# Nanobody design against the GYD domain from Halobacteria

Target sequence: MPTYITHVDVDGDEYQNPQELASIWGSIREDVRQLGGEILDTHVVLGPYDFDVRFEVSDDWEAFQVTQVIERHGLDTETMQALPIERLGEVVEDV

Starting nanobody (numbered sequentially, not by an antibody scheme): DVQLVESGGGLVQPGGSLRLSCAASGFYFELNAMGWFRQAPGKEREFIGAIRGITGYIYYADSEQGRFTISRDNSKNTLYLQMNSLRPEDTAVYYCAKNGRLRGGSLTVEDVKYWGQGTLVTVSS

In silico complex, binder last:
């Protein structure tokens, strides 16, 4: 399955406190599974985004659906497909 | 009700320093991205920098030259702007801003949900 990374920003107006924000990830994980995908990893990040979510789904259309699942919880996303680092070695070897 | 009250503005000589404060109320301070803008006479509001709510990560506008420092005190619900080595071109009304989408560490005027009333900083001999 293709892997995707999405950078997530929080709209703080959607949440009463940090515990409420922490509580949504169980629901998000379940909703992604119902789409046929899987959340592989989620991190709080120190940078230009609040969270980093790595997930698997079958194609770009399903990846878009995952982003909508996440965004419905009052989050913004910026999503990219991730390729294994080994693909870079294939470029070098073909020369 | 969301309230943002800026203070600490005034007249200062070139090369001087000033610390602005933004007292915030009506929301959970630590969950919300906040930032500073300024507006010089006859100019558009200009982004200075922002702080993310969750992580406290701080961004400055690309034009920022390291003279300004953003900080916050979560126990006082207060955002700060420390301004050093002030120049006449820093003369502006300084605005505290709450919320808006901080995409890639940048914030546009159109993304801001709430503004303070502003505090005037005048840098002059």
């Amino acid at each position: 399955m293709p892997t995707y990374i999405t950078h997530v920003d929080v709209d703080g107006d959607e949440y009463q406190n940090p515990q409420e924000l922490a509580s949504i990830w169980g629901s998000i994980r379940e909703d992604v599974r119902q789409l046929g995908g899987e959340i592989l990893d989620t991190h709080v990040v120190l940078g230009p985004y609040d969270f980093d979510v790595r997930f698997e789904v079958s194609d770009d259309w399903e990846a878009f659906q995952v982003t909508q699942v996440i965004e419905r919880h009052g989050l913004d996303t910026e999503t990219m497909q991730a390729l294994p680092i080994e693909r870079l070695g294939e470029v070098v070897e073909d020369v | 009700d969301v309230q943002l009250v800026e203070s600490g503005g005034g007249l200062v000589q070139p090369g001087g320093s000033l610390r602005l404060s933004c007292a915030a109320s009506g929301f959970y301070f630590e969950l919300n991205a906040m930032g500073w803008f300024r507006q010089a006479p006859g100019k558009e509001r200009e982004f200075i920098g922002a702080i993310r709510g969750i992580t406290g990560y701080i961004y400055y506008a690309d034009s920022e030259q390291g003279r300004f420092t953003i900080s916050r005190d979560n126990s006082k619900n207060t955002l700060y702007l420390q301004m050093n080595s002030l120049r006449p071109e820093d003369t502006a009304v300084y605005y505290c801003a709450k919320n808006g989408r901080l995409r890639g560490g940048s914030l546009t005027v159109e993304d801001v949900k709430y503004w303070g009333q502003g505090t005037l900083v005048t840098v002059s001999s």

All structures and effects on binding were computed with a model rather than measured.

## Round 1

Leu31Thr + Tyr59Asp, in CDR1 and CDR2 of the nanobody, was predicted to be deleterious relative to the starting design, which remained the reference. Neither molecule could be placed reliably on the target, so contacts offered no explanation.

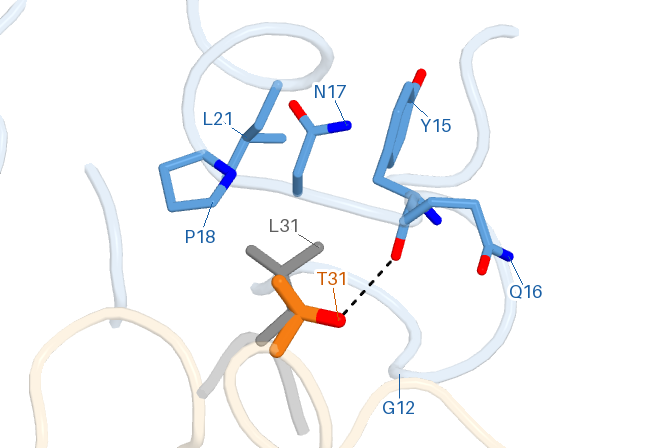
Leu31Thr near target Tyr15, Asn17 and Pro18, with the old side chain gray, the new one orange and target residues blue. Dashes in these pictures mark polar contacts in a single prediction; the text follows the consensus of the predictions, so the two can differ.

## Round 2

Tyr57Ser + Gly105Phe, in CDR2 and CDR3, came out behind in the prediction. The pair removed an aromatic ring from one loop and added one to another, but the binding mode stayed uncertain.

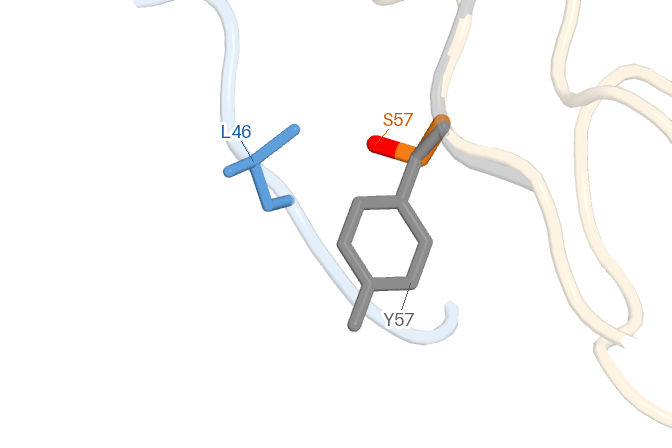
Tyr57Ser with target Leu46.

## Round 3

Leu31Gly + Tyr59Asn was inferior to the reference by the score. Both mutations gave up nonpolar surface, although without a dependable model of the complex no interaction could be blamed.

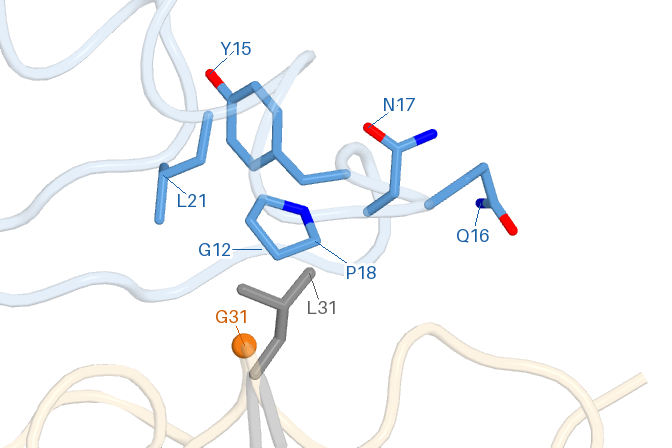
Leu31Gly near target Tyr15, Asn17 and Pro18.

## Round 4

With Leu31Arg + Tyr59Gly, predicted affinity decreased. A positive charge entered CDR1 and a ring left CDR2, while the nanobody's placement remained unresolved. The starting design was kept.

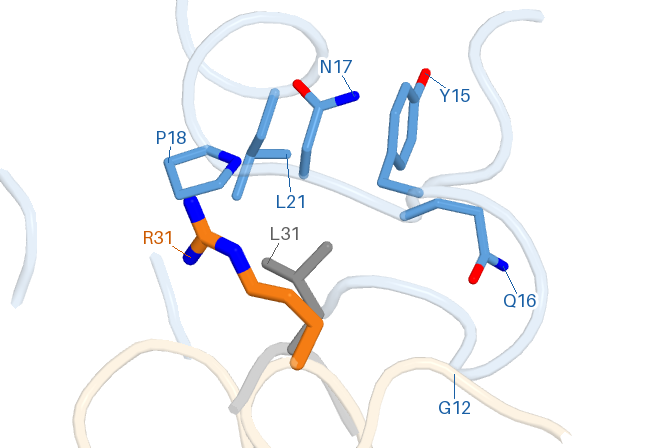
Leu31Arg with target Gly12, Tyr15 to Pro18, and Leu21.

## Round 5

Arg52Lys + Leu102Thr, in CDR2 and CDR3, was predicted to be beneficial and became the reference. A credible binding mode now emerged. Lys52 formed salt bridges with target Asp9 and Asp50, hydrogen-bonded to the backbone of target Pro48, and lay against that proline and the adjacent Tyr49. Thr102 only grazed target Asp9 and Pro48.

Lysine plausibly suited this spot because its compact charged tip could reach both carboxylates while its aliphatic stem met the rings. Arginine is also positive, so charge alone did not explain the gain, and neither mutation was tested separately.

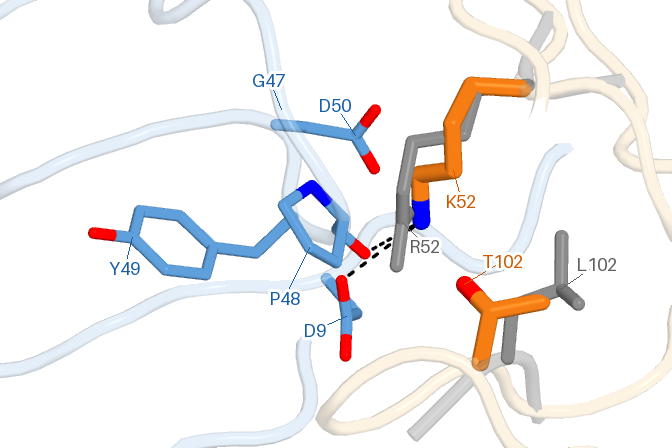
Arg52Lys + Leu102Thr with target Asp9, Pro48, Tyr49 and Asp50.

## Round 6

Ser106Ile + Lys113Asp, both in CDR3, came out far behind in the prediction. In the reference, Ser106 had no persistent target contact, whereas Lys113 formed salt bridges with target Asp11 and Asp13. The variant could no longer be placed reliably. Turning a positive charge negative beside two carboxylates was the likely cause, though the isoleucine may have contributed.

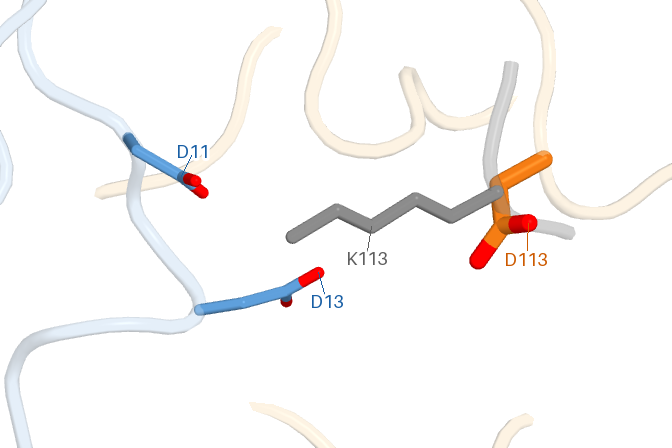
Lys113Asp with target Asp11 and Asp13.

## Round 7

With Ala33Asn + Arg101Phe, in CDR1 and CDR3, predicted affinity increased greatly, and both mutations were carried forward. Ala33 had made no lasting contact, but Asn33 hydrogen-bonded to the backbone of target Val10. Arg101 had rested against target Asp76 and formed a salt bridge with it. Phe101 instead spread over target Asp9, Val10, Asp11, Gly74, Leu75 and Asp76. Nearby, binder Thr102 gained backbone and side-chain hydrogen bonds to target Asp9.

Broader packing and new hydrogen bonds apparently outweighed the lost salt bridge, even on this acidic surface. The share due to each mutation was unknown.

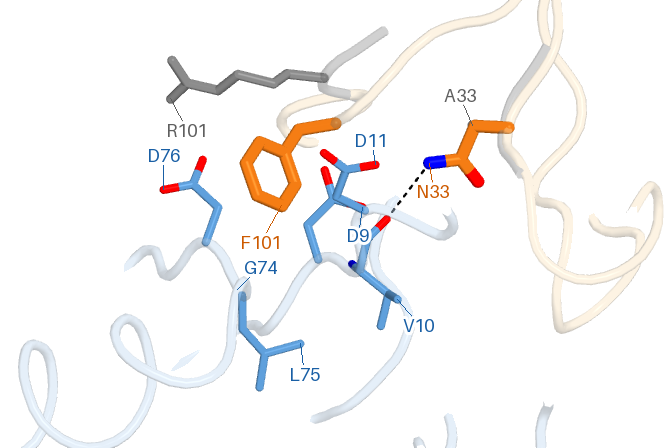
Ala33Asn + Arg101Phe with target Asp9 to Asp11 and Gly74 to Asp76.

## Round 8

Arg103Gly, in CDR3, was predicted to be strongly deleterious. Arg103 had bonded to target Asp9 through its backbone and formed a salt bridge with target Asp76. The glycine variant had no well-defined binding mode. Loss of the charge pair, perhaps with added loop flexibility, may have unsettled this particular reference.

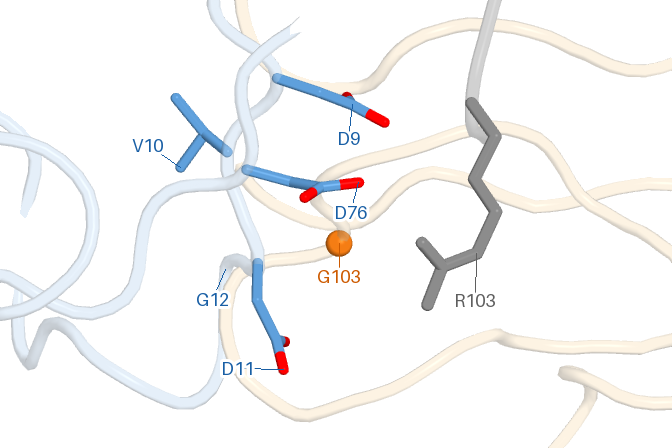
Arg103Gly with target Asp9 to Gly12 and Asp76.

## Round 9

The CDR2 pair Lys52Leu + Ile54Leu was far inferior by the score. Lys52 had bridged target Asp9 and Asp50, and Ile54 had nestled against target Val10, Leu21 and Asp50. After mutation, the model could not position the nanobody with confidence. Leucine cannot replace lysine's salt bridges or its hydrogen bond to target Pro48, which probably mattered, although the altered branching at binder position 54 could also have hurt.

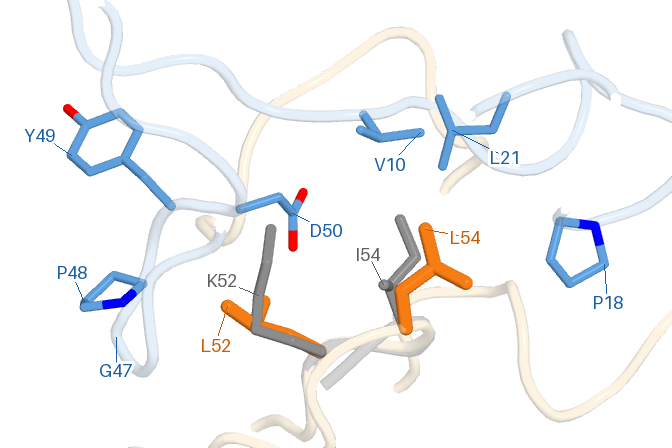
Lys52Leu + Ile54Leu with target Val10, Leu21, Pro48, Tyr49 and Asp50.

## Round 10

Asn32Pro + Phe101Val, in CDR1 and CDR3, sharply decreased predicted affinity. Asn32 had contacted target Gly12 and hydrogen-bonded to the backbone of target Asp13, while proline, which has no donor, merely brushed Gly12. Val101 kept only target Asp76 from the broad patch that phenylalanine had covered. Binder Leu31 also lost contact with target Pro18. A new hydrogen bond from binder Asn33 to target Asp9 was evidently too little compensation.

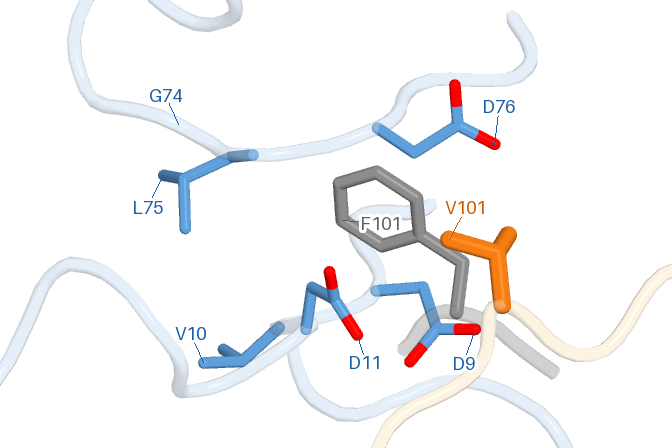
Phe101Val with target Asp9 to Asp11 and Gly74 to Asp76.

## Round 11

Asn99Leu, in CDR3, came out ahead in the prediction and joined the reference. Neither side chain consistently touched the target, and binder Phe101 lost its contact with target Gly74, so the contacts did not explain the gain. An effect on the loop's own conformation was one possibility.

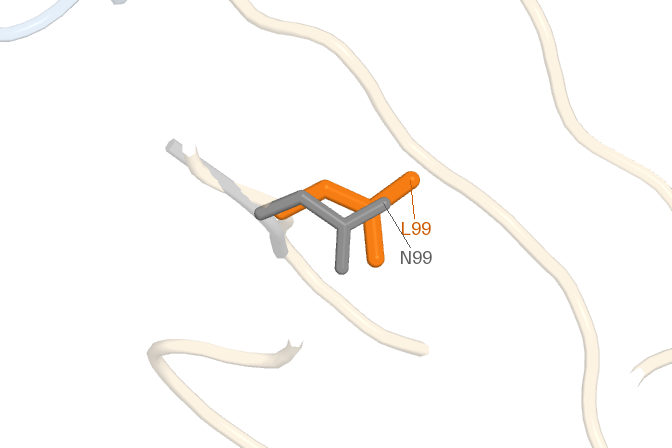
Asn99Leu, with no target residue near enough to be drawn.

## Round 12

Leu31Tyr + Thr102Ser was predicted to be strongly deleterious. Leu31 had rested on target Tyr15, Asn17 and Pro18. Tyrosine kept only the latter two, and binder Tyr28 lost contact with target Asn17. Ser102 preserved threonine's hydrogen bonds to target Asp9 and Pro48 and added a side-chain bond to Asp9. The losses thus lay in CDR1, suggesting that the larger ring fitted poorly, though its effect was not isolated.

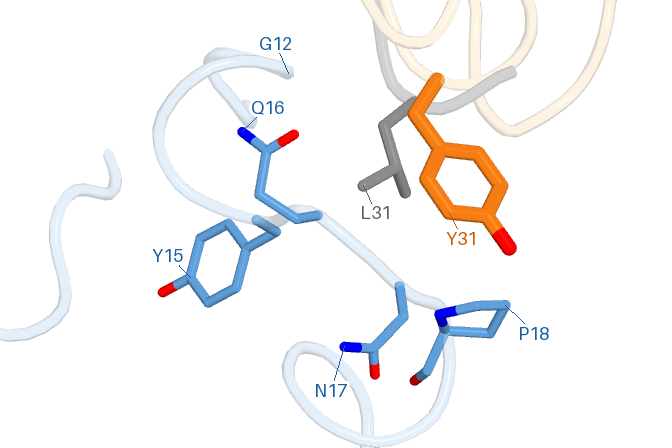
Leu31Tyr with target Tyr15, Asn17 and Pro18.

## Round 13

Arg103Gly, now on the Leu99 background, was predicted to be neutral, and the reference kept arginine. Both residues made the same backbone hydrogen bond to target Asp9. Unlike in round 8, Arg103 had no salt bridge with target Asp76 to lose, which may explain why the same mutation fared differently.

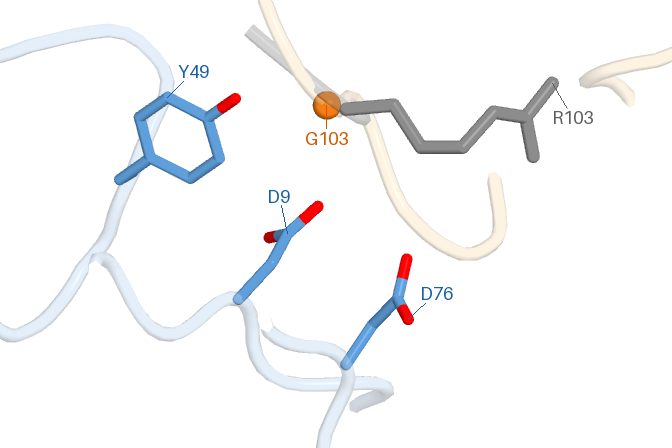
Arg103Gly with target Asp9, Tyr49 and Asp76.

## Round 14

Tyr57Phe + Arg103Asn came out about level in the prediction and was not adopted. Phe57 still lay along target Leu46 and Gly47, although it no longer reached Pro48. Asn103 retained the backbone hydrogen bond to target Asp9. Both the tyrosine hydroxyl and the arginine side chain appeared dispensable here.

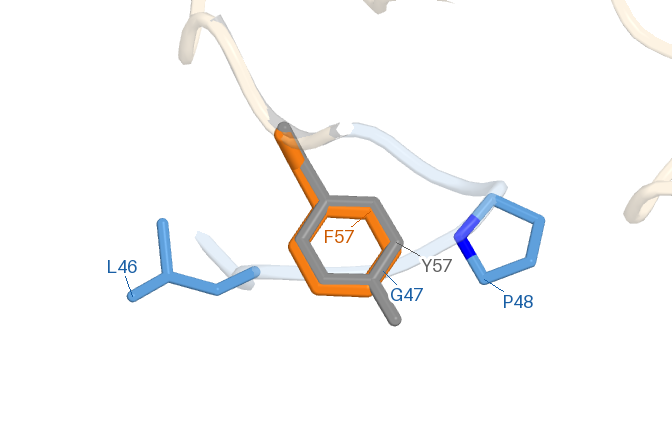
Tyr57Phe with target Leu46, Gly47 and Pro48.

## Round 15

Tyr57Val was markedly inferior by the score. Like phenylalanine, valine touched target Leu46 and Gly47 but not Pro48, so the missing proline contact was unlikely to be the explanation. A flat ring may cover this target loop better than a small branched side chain. Binder Tyr28 also lost contact with target Asn17, hinting at a wider shift.

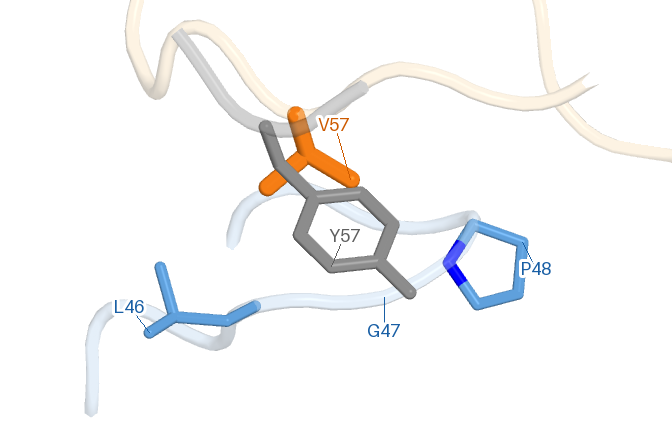
Tyr57Val beside target Leu46, Gly47 and Pro48.

## Round 16

With Gly104Val in CDR3, predicted affinity decreased. Glycine had only skimmed target Pro48 and Tyr49. Valine settled against Tyr49, and binder Arg103 regained its salt bridge with target Asp76. However, binder Asn33 lost its hydrogen bond to target Val10, and binder Lys52 lost its packing against target Tyr49. The added bulk seemed to displace interactions worth more than those it created.

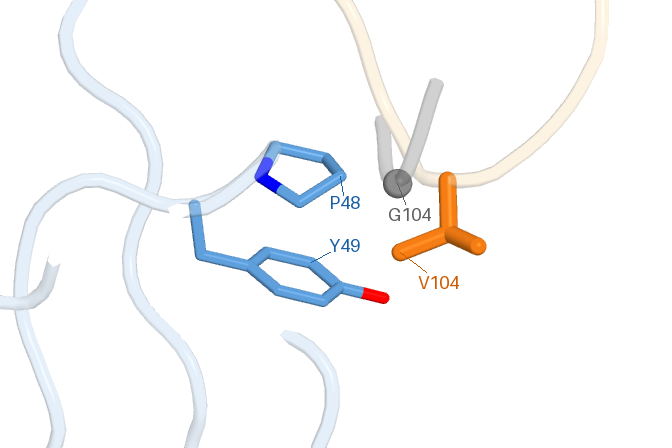
Gly104Val with target Pro48 and Tyr49.

## Round 17

The CDR1 pair Leu31His + Asn32Glu fell far behind in the prediction. His31 kept target Asn17 and Pro18 but lost Tyr15, while binder Tyr28 came away from both Asn17 and Pro18. Glu32 still touched target Gly12, but it lacked asparagine's bond to the target Asp13 backbone and brought negative charge close to target Asp11 and Asp13. Repulsion and poorer packing could both have contributed.

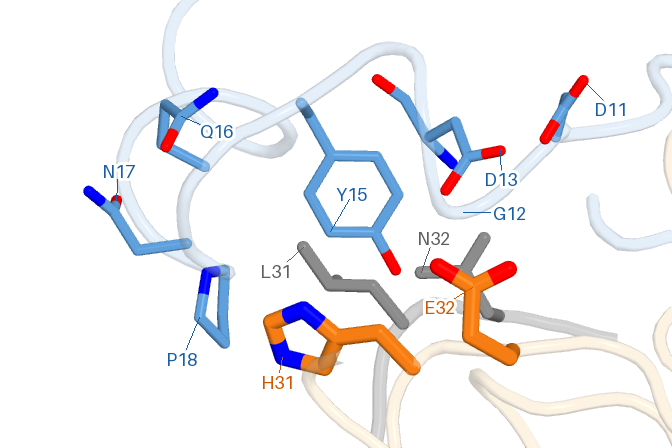
Leu31His + Asn32Glu with target Asp11, Asp13, Tyr15, Asn17 and Pro18.

## Final design

The best design was the reference from round 11, carrying Ala33Asn + Arg52Lys + Asn99Leu + Arg101Phe + Leu102Thr. It was far superior to the starting nanobody by the score, and its interface was modelled with moderate confidence.

Final sequence: DVQLVESGGGLVQPGGSLRLSCAASGFYFELNNMGWFRQAPGKEREFIGAIKGITGYIYYADSEQGRFTISRDNSKNTLYLQMNSLRPEDTAVYYCAKLGFTRGGSLTVEDVKYWGQGTLVTVSS

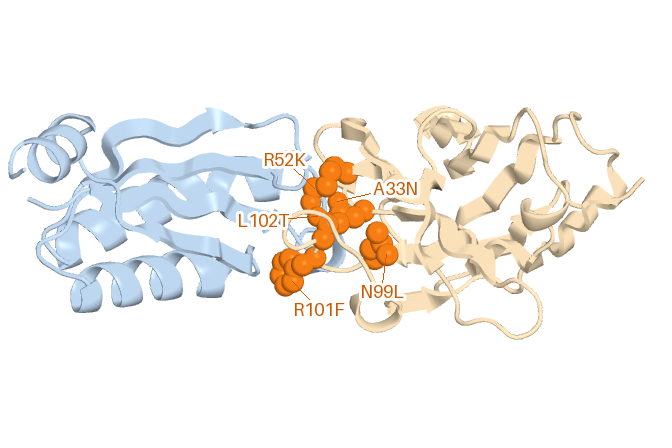
The final complex, with the target pale blue, the binder pale orange and side chains that differ from the start as orange spheres.

## What this target wants from a binder

The predictions favored positive side chains facing the target's aspartates: Lys52 at target Asp9 and Asp50, Lys113 at target Asp11 and Asp13, and Lys98 at target Asp13. Neutral hydrogen bonds complemented them, with binder Asn32, Asn33 and Thr102 reaching the target backbone, and the binder backbone at 102 and 103 engaging target Asp9.

For packing, the predictions favored a broad ring at binder position 101, tyrosine or phenylalanine at 57 against target Leu46 and Gly47, and leucine at 31, working with binder Tyr28 around target Asn17 and Pro18. Leucine was preferred at binder position 99 despite lacking steady contact, and with it present, position 103 tolerated smaller residues.

The predictions disfavored valine at binder positions 57 and 104. On the less direct evidence of paired mutations, they also argued against acidic residues at 32 or 113, removing the charge at 52, shrinking Phe101 and replacing Leu31.